# Redesigning a nanobody against a conserved domain protein

Our target is the conserved domain protein from delta proteobacterium NaphS2.

Here is the target sequence: MDNLSNQVPDLIQDKKFDEAEAVCRKLLRQYPEEIDGLHRYAELYEAQGKNWDAAEYYRKAVAFAEKAGGFGKESVQSFRQKAEKLALAEKG

And here is our starting nanobody, numbered sequentially along its chain: QVQLVETGGGLVQPGGSLRLSCTASGFTISGESMTWYRQAPGKQRELVAVILGKEDRTNYTDSVRGRFTISRDNTKNMVYLQMNSLKPEDTAVYYCNVGFTDSWGQGTQVTVSS

Predicted structure:
């Protein structure tokens, strides 16, 4: 799981967005109990300027973190602030 | 015990107007981020309008900008969506939400048809 998740930032940096999305979809299918698929998908949409799609995945990450427990308040607040900032931006 | 109840939906002709209301209970909406979403049959729920923070900063999806207005009344603990110049593509169940959570009510149906 961690090796798969860590590929996404590298693929985004290289602007390989289709490959990054394929990894995000695999994370969601194979590791639905982990936040990584939601978080990486949010980062992918943010990198593409698809701000409202990113905000939705940050919202899903907040919902996951609150339900699962074990996440610190700072982490949850960071995702929430991302969603709020992106929701106020141009939709993209 | 947190509850959000949407009302004000109905059947309206193209070009018509509706005002949706969201009544909040179990918490106070002042300072919270409040949103309206909608879900058309066979589609994913989509964000329509947001009103954020103490400053009531707002934003809208492009298809409703200039036609819909989100607002709130903190004294009544209510959020509103004024919908003008309605089009058939606005047909959906409308939901309000707080704090970008995964808690959803039953919503209120808006149908725009000739």
């Amino acid at each position: 799981m961690d090796n798969l998740s860590n590929q996404v930032p590298d693929l985004i940096q290289d602007k390989k967005f289709d490959e990054a999305e394929a990894v995000c979809r695999k994370l969601l299918r194979q590791y639905p109990e982990e936040i990584d698929g939601l978080h990486r998908y949010a980062e992918l949409y943010e990198a593409q300027g698809k701000n409202w799609d990113a905000a939705e995945y940050y919202r899903k990450a907040v919902a996951f973190a609150e339900k699962a427990g074990g996440f610190g308040k700072e982490s949850v607040q960071s995702f929430r602030q991302k969603a709020e900032k992106l929701a106020l931006a141009e939709k993209g | 015990q947190v509850q959000l109840v949407e009302t004000g939906g109905g059947l309206v002709q193209p070009g018509g107007s509706l005002r949706l209301s969201c009544t909040a209970s179990g918490f106070t909406i002042s300072g919270e981020s409040m949103t309206w979403y909608r879900q058309a049959p066979g589609k994913q729920r989509e964000l329509v309008a947001v009103i954020l923070g103490k400053e009531d900063r707002t934003n809208y999806t492009d298809s409703v900008r200039g036609r819909f207005t989100i607002s709130r009344d903190n004294t009544k603990n209510m959020v509103y969506l004024q919908m003008n110049s309605l089009k058939p593509e606005d047909t959906a169940v409308y939901y309000c939400n707080v704090g970008f959570t995964d808690s959803w009510g039953q919503g209120t149906q808006v149908t725009v048809s000739s």

Every structure and binding change we'll discuss is a computer prediction, not an experimental observation.

## T58Y

We begin in the binder's CDR2 loop. The sequence containing T58Y is predicted to bind about as tightly as the starting design. Binder Thr58 only grazes target Leu88, and the much larger tyrosine does no more. Elsewhere, hydrogen bonds from binder Asn59 to the target's Leu88 backbone and from the binder's Thr101 backbone to target Arg59 disappear, at no apparent cost. We keep the starting design.

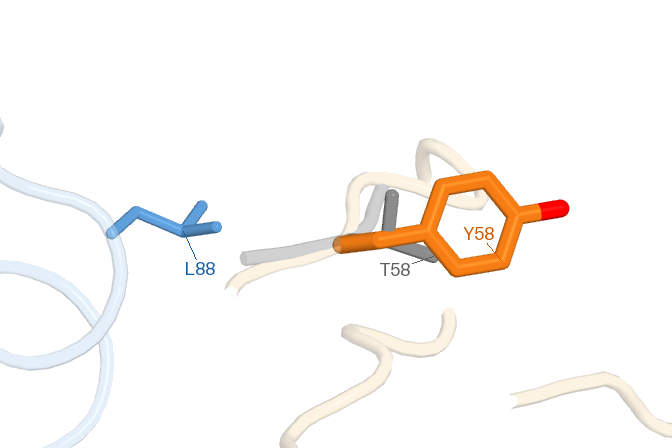
T58Y beside target Leu88, with the old side chain in gray, the new one in orange and the target in blue. These views use one predicted model apiece and draw its polar contacts as dashes; the text counts only contacts that most of the models share.

## G99E

For the G99E mutant, in CDR3, we'd expect weaker binding than for the starting design. The backbone of binder Gly99 hydrogen-bonds to target Arg80. You might think glutamate would suit that arginine, but the model cannot place this mutant reliably. Perhaps the loop needs glycine's flexibility, or has little room for a side chain here.

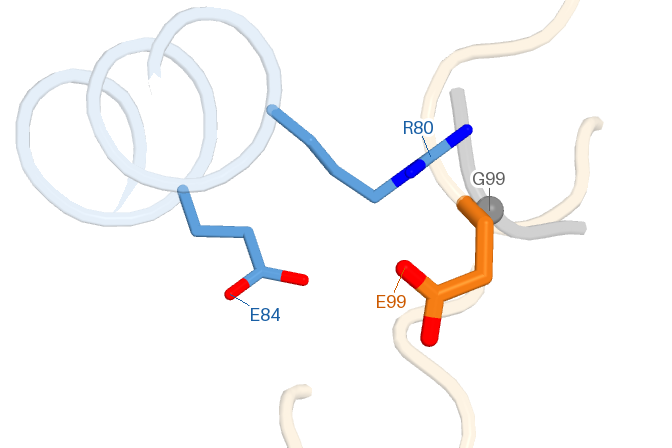
G99E with target Arg80 and Glu84.

## R57M and N59M

With R57M and N59M, both in CDR2, predicted binding comes out weaker. Binder Arg57 rests against target Leu88, while binder Asn59 touches target Trp52 and Leu88 and hydrogen-bonds to the backbone of Ala87, Leu88 and Ala89, where a target helix ends. Methionine cannot reproduce an amide's hydrogen bonds. That is a plausible cause, though the mutant's position is uncertain and either replacement could be responsible.

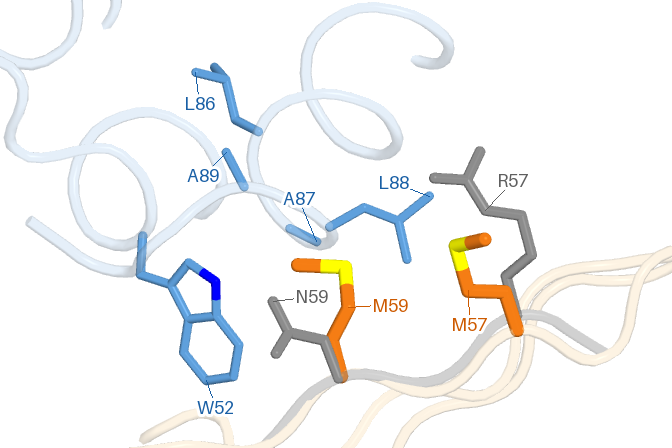
R57M and N59M laid onto the earlier design's pose, near target Trp52, Ala87, Leu88 and Ala89.

## F100S and D102N

The sequence containing F100S and D102N is predicted to bind more loosely. In the binder's CDR3, Phe100 lies against target Arg59, Ala83, Glu84 and Ala87, while Asp102 forms a salt bridge with target Arg59 and touches Ala63. The replacements remove the aromatic ring and the negative charge together. No dependable complex emerges, and we can't say how much each loss matters.

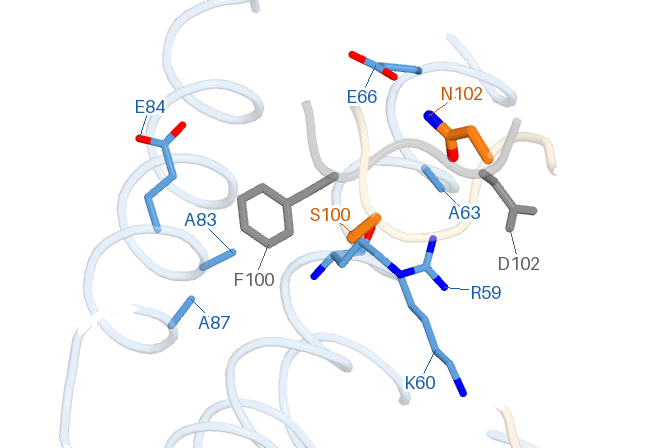
F100S and D102N overlaid on the earlier pose, with target residues including Arg59, Ala63, Ala83 and Ala87.

## S33H

For the S33H mutant, in CDR1, we'd expect weaker binding than for the starting design. Binder Ser33 sits against target Glu84 and hydrogen-bonds to it. Histidine can make hydrogen bonds too, but its ring may be too bulky for this spot. That remains an inference, since the mutant has no settled position on the target.

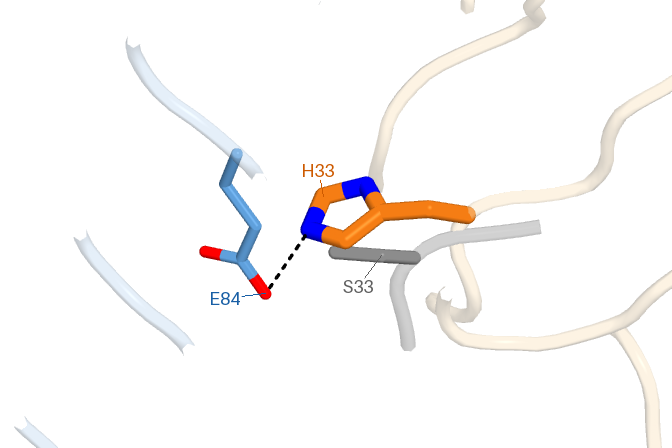
S33H beside target Glu84.

## S33A and L52S

With S33A and L52S, predicted binding comes out stronger than for the starting design. Binder Ala33 still touches target Glu84, without serine's hydrogen bond. In CDR2, binder Leu52 contacts target Glu84 and Leu88, whereas serine keeps only Leu88. Binder Val50 now reaches that leucine too, although binder Asn59 loses its hydrogen bond to the leucine's backbone.

Smaller side chains may let the binder settle more comfortably against this helix, but we can't credit either alone. We carry both forward in the best design so far.

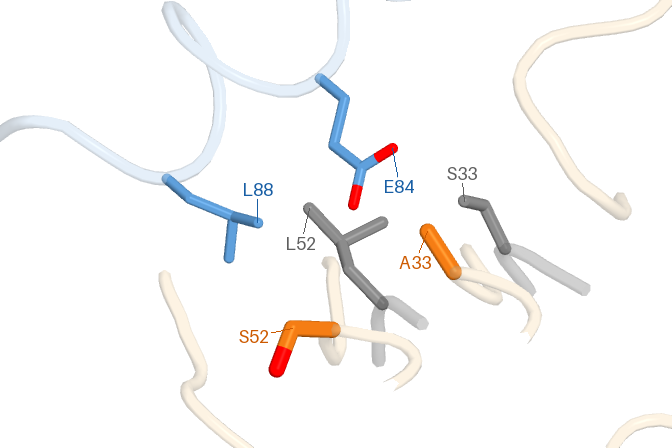
S33A and L52S with target Glu84 and Leu88.

## S52R and T58S

The sequence containing S52R and T58S is predicted to bind far more loosely than the best design so far. Beforehand, binder Ser52 lies against target Leu88, which binder Thr58 merely brushes. Afterward, we have no trustworthy arrangement to inspect. Since position 58 tolerates tyrosine, I suspect crowding by the long arginine, though this pair doesn't isolate it.

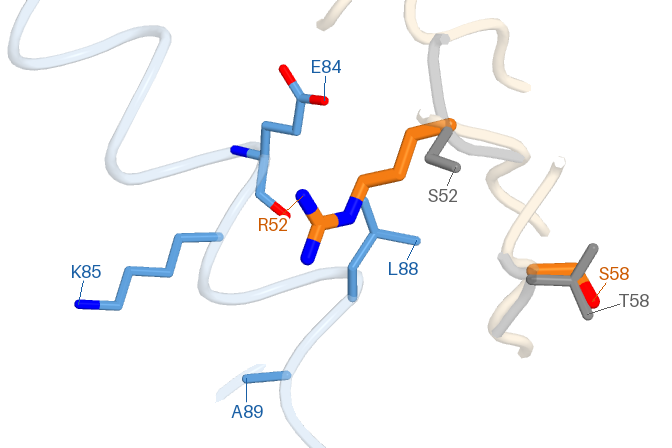
S52R and T58S laid onto the earlier pose, beside target Glu84, Lys85, Leu88 and Ala89.

## A33G and N59L

For the mutant with A33G and N59L, we'd expect far weaker binding. Glycine removes the methyl group that binder Ala33 sets against target Glu84. Leucine is close in size to binder Asn59, which touches target Trp52, but it cannot supply that residue's hydrogen bond to the target's Ala87 backbone. Either loss could matter, and the model leaves the new contacts unresolved.

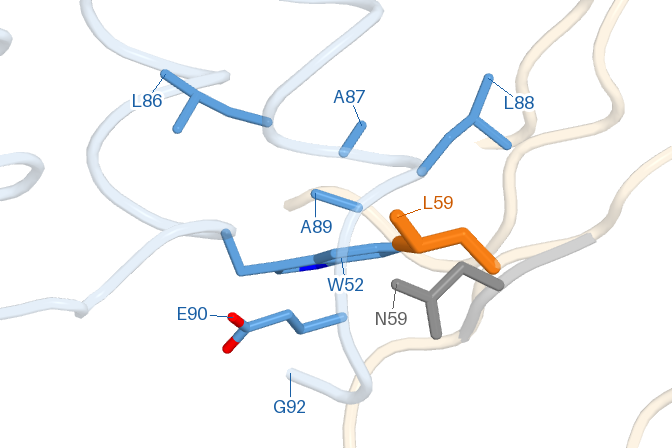
N59L overlaid on the earlier pose, with target residues including Trp52, Ala87, Leu88 and Ala89.

## T101S

With T101S, predicted binding comes out far weaker than for the best design so far. Binder Thr101, in CDR3, hydrogen-bonds to target Arg59 through its backbone, which serine should also be able to do. Only a methyl group is gone, yet the model no longer places the binder with confidence. The contacts don't explain this result.

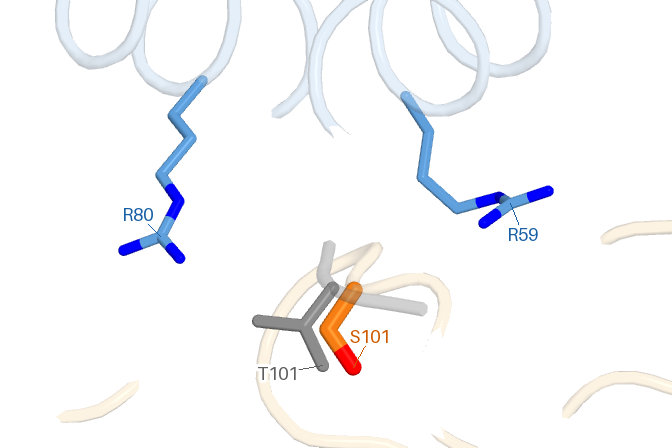
T101S laid onto the earlier pose, with target Arg59 and Arg80.

## S52L and T101W

The sequence containing S52L and T101W is predicted to bind far more loosely. The original leucine returns where binder Ser52 meets target Leu88, and a large indole ring arrives where the binder's Thr101 backbone bonds to target Arg59. Added bulk at either site might disturb the fit, but without a reliable structure we can't locate the trouble.

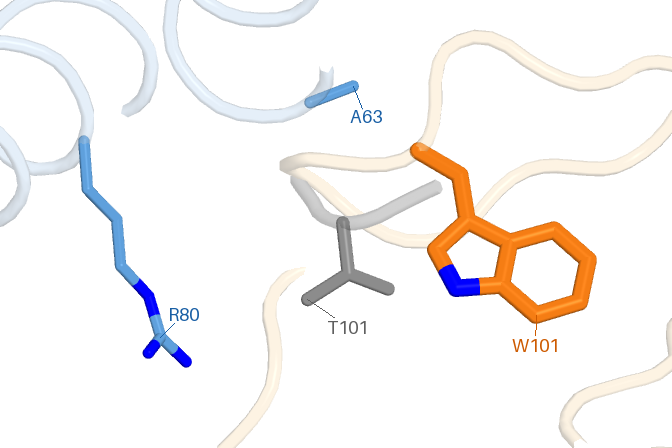
T101W with target Ala63 and Arg80.

## S52D and G99I

For the mutant with S52D and G99I, we'd expect weaker binding. Binder Asp52 keeps serine's contact with target Leu88. Binder Gly99, which in the best design so far only skims target Arg80, becomes an isoleucine that lightly touches target Arg59 and Ala87.

Now consider its neighbor. Binder Phe100 loses target Arg59, Ala83 and Ala87 and picks up Arg80. A side chain at position 99 may be pushing the ring out of its seat, though the aspartate could also contribute.

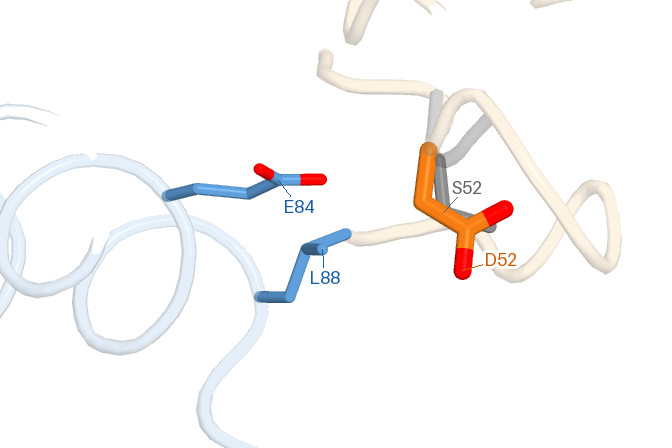
S52D beside target Glu84 and Leu88.

## V50M and F100L

With V50M and F100L, predicted binding comes out weaker. Binder Val50, in CDR2, fits against target Ala87 and Leu88, and binder Phe100 spans target Arg59, Ala83, Glu84 and Ala87. Both replacements remain hydrophobic, so shape probably matters: methionine is longer than valine, and leucine lacks a flat ring. The mutant's own contacts are too uncertain to read.

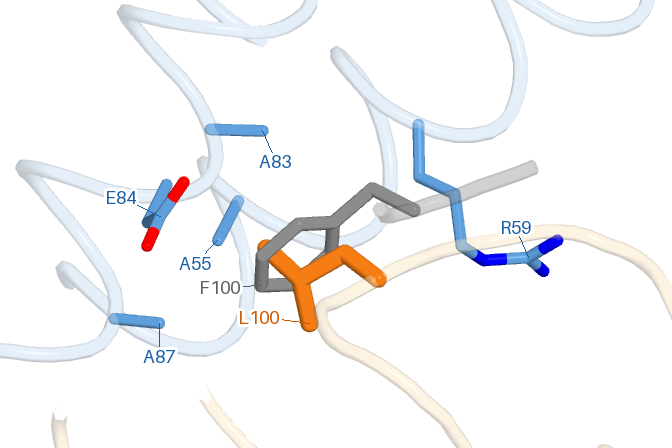
F100L among target Ala55, Arg59, Ala83, Glu84 and Ala87.

## N59G and F100Q

The sequence containing N59G and F100Q is predicted to bind far more loosely. Glycine removes the side chain through which binder Asn59 meets target Trp52 and the Ala87 backbone. Glutamine puts a polar amide where binder Phe100 covers target Ala83 and Ala87. No convincing complex results, possibly because CDR2 and CDR3 lose their footholds together.

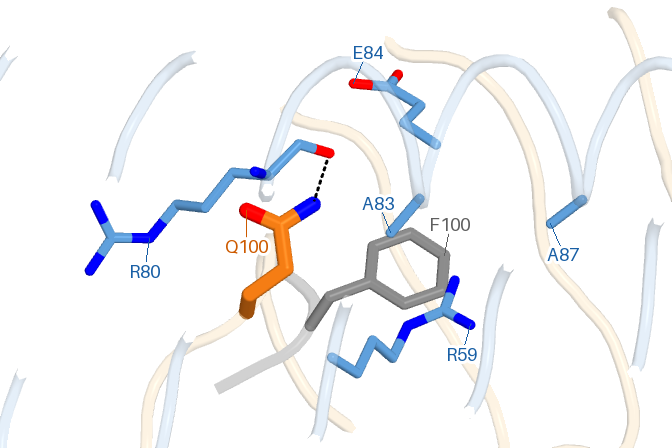
F100Q with target Arg59, Arg80, Ala83, Glu84 and Ala87.

## R57I and D102E

For the mutant with R57I and D102E, we'd expect binding on par with the best design so far. Binder Glu102 preserves aspartate's salt bridge to target Arg59 and its contact with Ala63. Binder Arg57 here leans on target Leu88 and hydrogen-bonds to its backbone, whereas isoleucine hardly reaches it. That suggests the binder's arginine is dispensable. Neither replacement is carried forward.

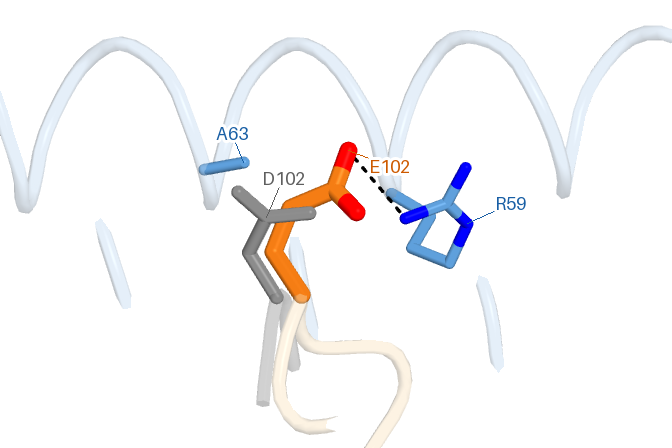
D102E with target Arg59 and Ala63.

## E32S and D102G

With E32S and D102G, predicted binding comes out stronger than for the best design so far. Binder position 32, in CDR1, has no lasting target contact before or after. Binder position 102 gives up its salt bridge with target Arg59 and its contact with Ala63, and its backbone now hydrogen-bonds to target Glu66.

Glycine may let the loop turn toward that glutamate, and shedding negative charge may ease the approach to the target's acidic residues. We can't divide the credit, and we keep both replacements.

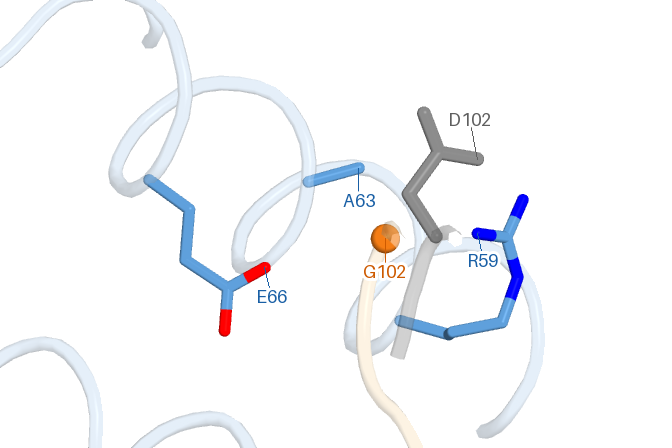
D102G with target Arg59, Ala63 and Glu66.

## N59Y and T101F

The sequence containing N59Y and T101F is predicted to bind far more loosely than this updated design. Beforehand, binder Asn59 touches target Trp52 and bonds to the backbone of Ala87 and Ala89, while binder Thr101 just brushes target Arg59, Val62, Glu66 and Arg80. The aromatic pair yields no well-defined arrangement. Tyrosine probably can't match asparagine's compact hydrogen-bonding geometry, and phenylalanine may crowd CDR3.

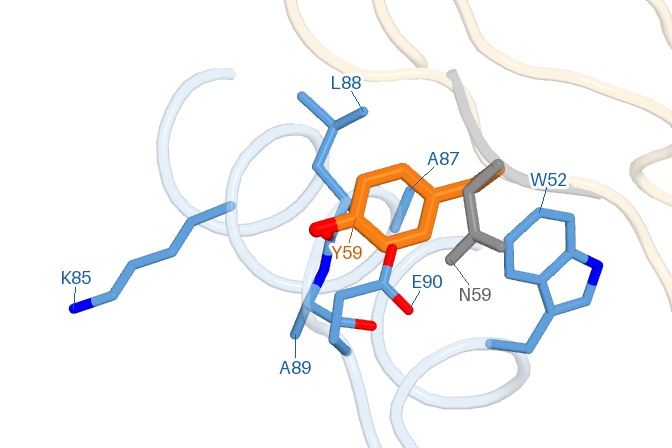
N59Y overlaid on the earlier pose, near target Trp52, Ala87, Leu88 and Ala89.

## M34L

For the M34L mutant, we'd expect stronger binding than for the best design so far. Neither side chain at this CDR1 position makes steady contact with the target, so the effect looks indirect. The backbones of binder Gly53 and Gly99 gain hydrogen bonds to target Glu84 and Arg80, respectively. Meanwhile, binder Tyr37 loses contact with target Arg59, and binder Leu47 loses a backbone hydrogen bond to target Trp52.

This position usually points into a nanobody's core, so leucine may adjust how the loops sit. We carry it forward.

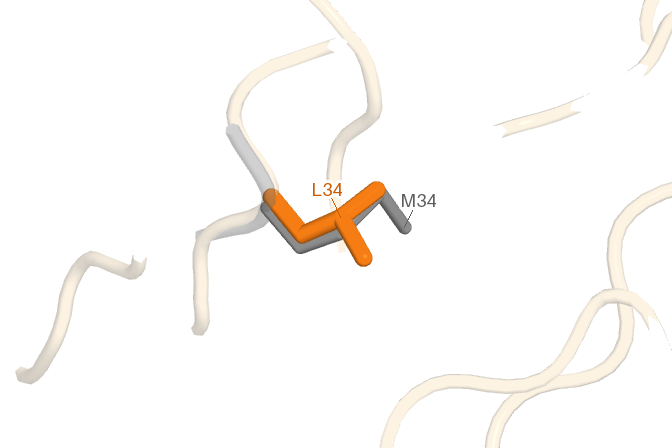
M34L, with no target residue near enough to be drawn.

## A33I and S52T

With A33I and S52T, predicted binding comes out far weaker. Binder position 33 still touches target Glu84, and binder position 52 still touches target Leu88. But around them, binder Val50 loses target Leu88, binder Gly53 loses its hydrogen bond to target Glu84, and binder Phe100 loses target Ala87. The larger, branched side chains may act as wedges, keeping their own contacts while holding their neighbors off the helix.

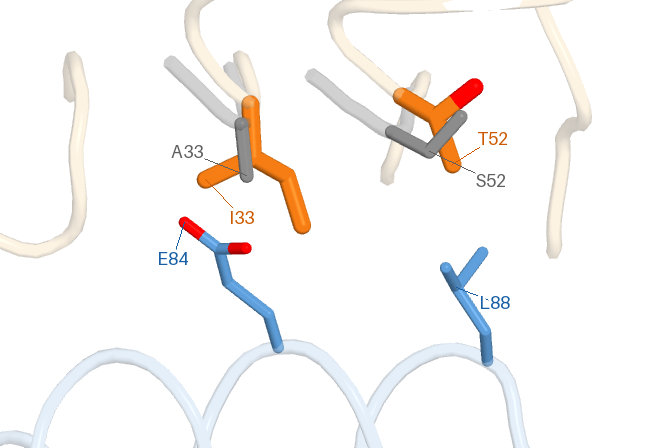
A33I and S52T beside target Glu84 and Leu88.

## R57S and T101S

The sequence containing R57S and T101S is predicted to bind more tightly than the best design so far, and we keep both. Binder Ser57 only grazes target Leu88, where arginine rests against it. Binder Ser101 retains the backbone hydrogen bond to target Arg59, and binder Asn59 loses contact with target Trp52. None of this explains the gain.

Remember that T101S alone, in an earlier design, is predicted to weaken binding greatly. Here it accompanies R57S, with E32S, M34L and D102G already present, so its effect seems to depend on the surrounding sequence.

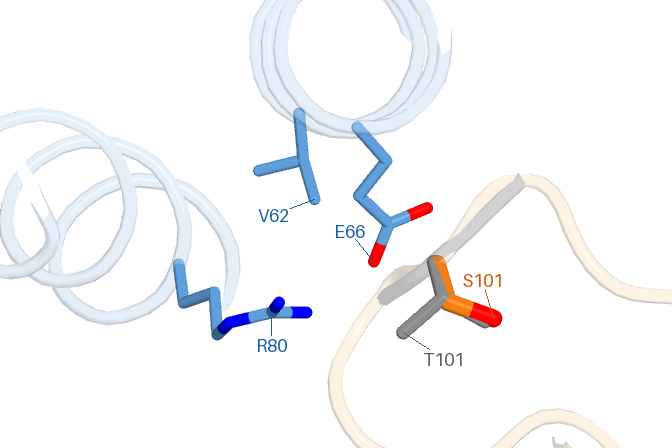
T101S with target Val62, Glu66 and Arg80.

## E32S, S33A, M34L, L52S, R57S, T101S and D102G together

These replacements make up our best design overall. It is predicted to bind far more strongly than the starting nanobody, and the model is confident in its interface.

Here is its sequence: QVQLVETGGGLVQPGGSLRLSCTASGFTISGSALTWYRQAPGKQRELVAVISGKEDSTNYTDSVRGRFTISRDNTKNMVYLQMNSLKPEDTAVYYCNVGFSGSWGQGTQVTVSS

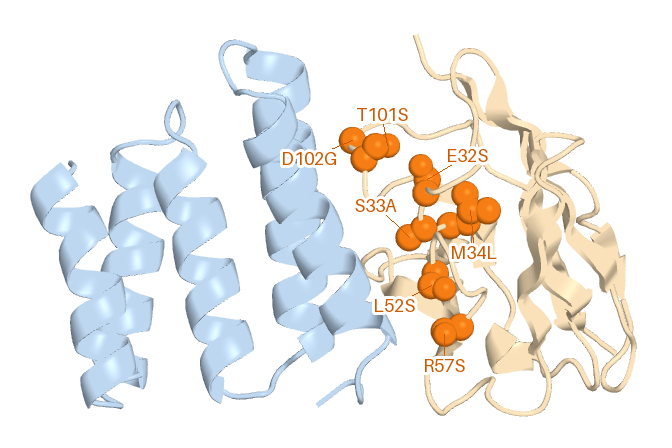
The whole final complex, with the target in pale blue, the binder in pale orange and side chains that differ from the start as orange spheres.

## What this target wants from a binder

The predictions favor an aromatic ring at binder position 100, where phenylalanine covers target Arg59, Ala83, Glu84 and Ala87. They also favor asparagine at binder position 59, bonding to the target backbone at Ala87 and Ala89, and a compact valine at binder position 50, against target Ala87 and Leu88. Every mutant altering these positions fares worse, though always with a second replacement present. In the binder's framework, Leu47 and Thr61 meet target Trp52, Thr61 hydrogen-bonds to target Lys91, and Trp104 lies against target Arg59. Binder Arg45 puts a like charge near that arginine, but these framework positions remain untested.

Around those anchors, the predictions favor small side chains: binder Ala33 facing target Glu84, and binder Ser52 and Ser57 by target Leu88. Much of the hydrogen bonding falls to the binder's backbone, with Gly53, Gly99, Ser101 and Gly102 reaching target Glu84, Arg80, Arg59 and Glu66, respectively. A salt bridge from binder position 102 appears unnecessary, and binder Leu34 seems to help from behind the interface.

The predictions argue against added bulk at binder positions 33, 52, 99 and 101, and against giving up binder Asn59 or Phe100. Smaller isn't automatically safer, either: serine at binder position 101 is favored only in the company of other replacements, so judge it in the sequence that will carry it.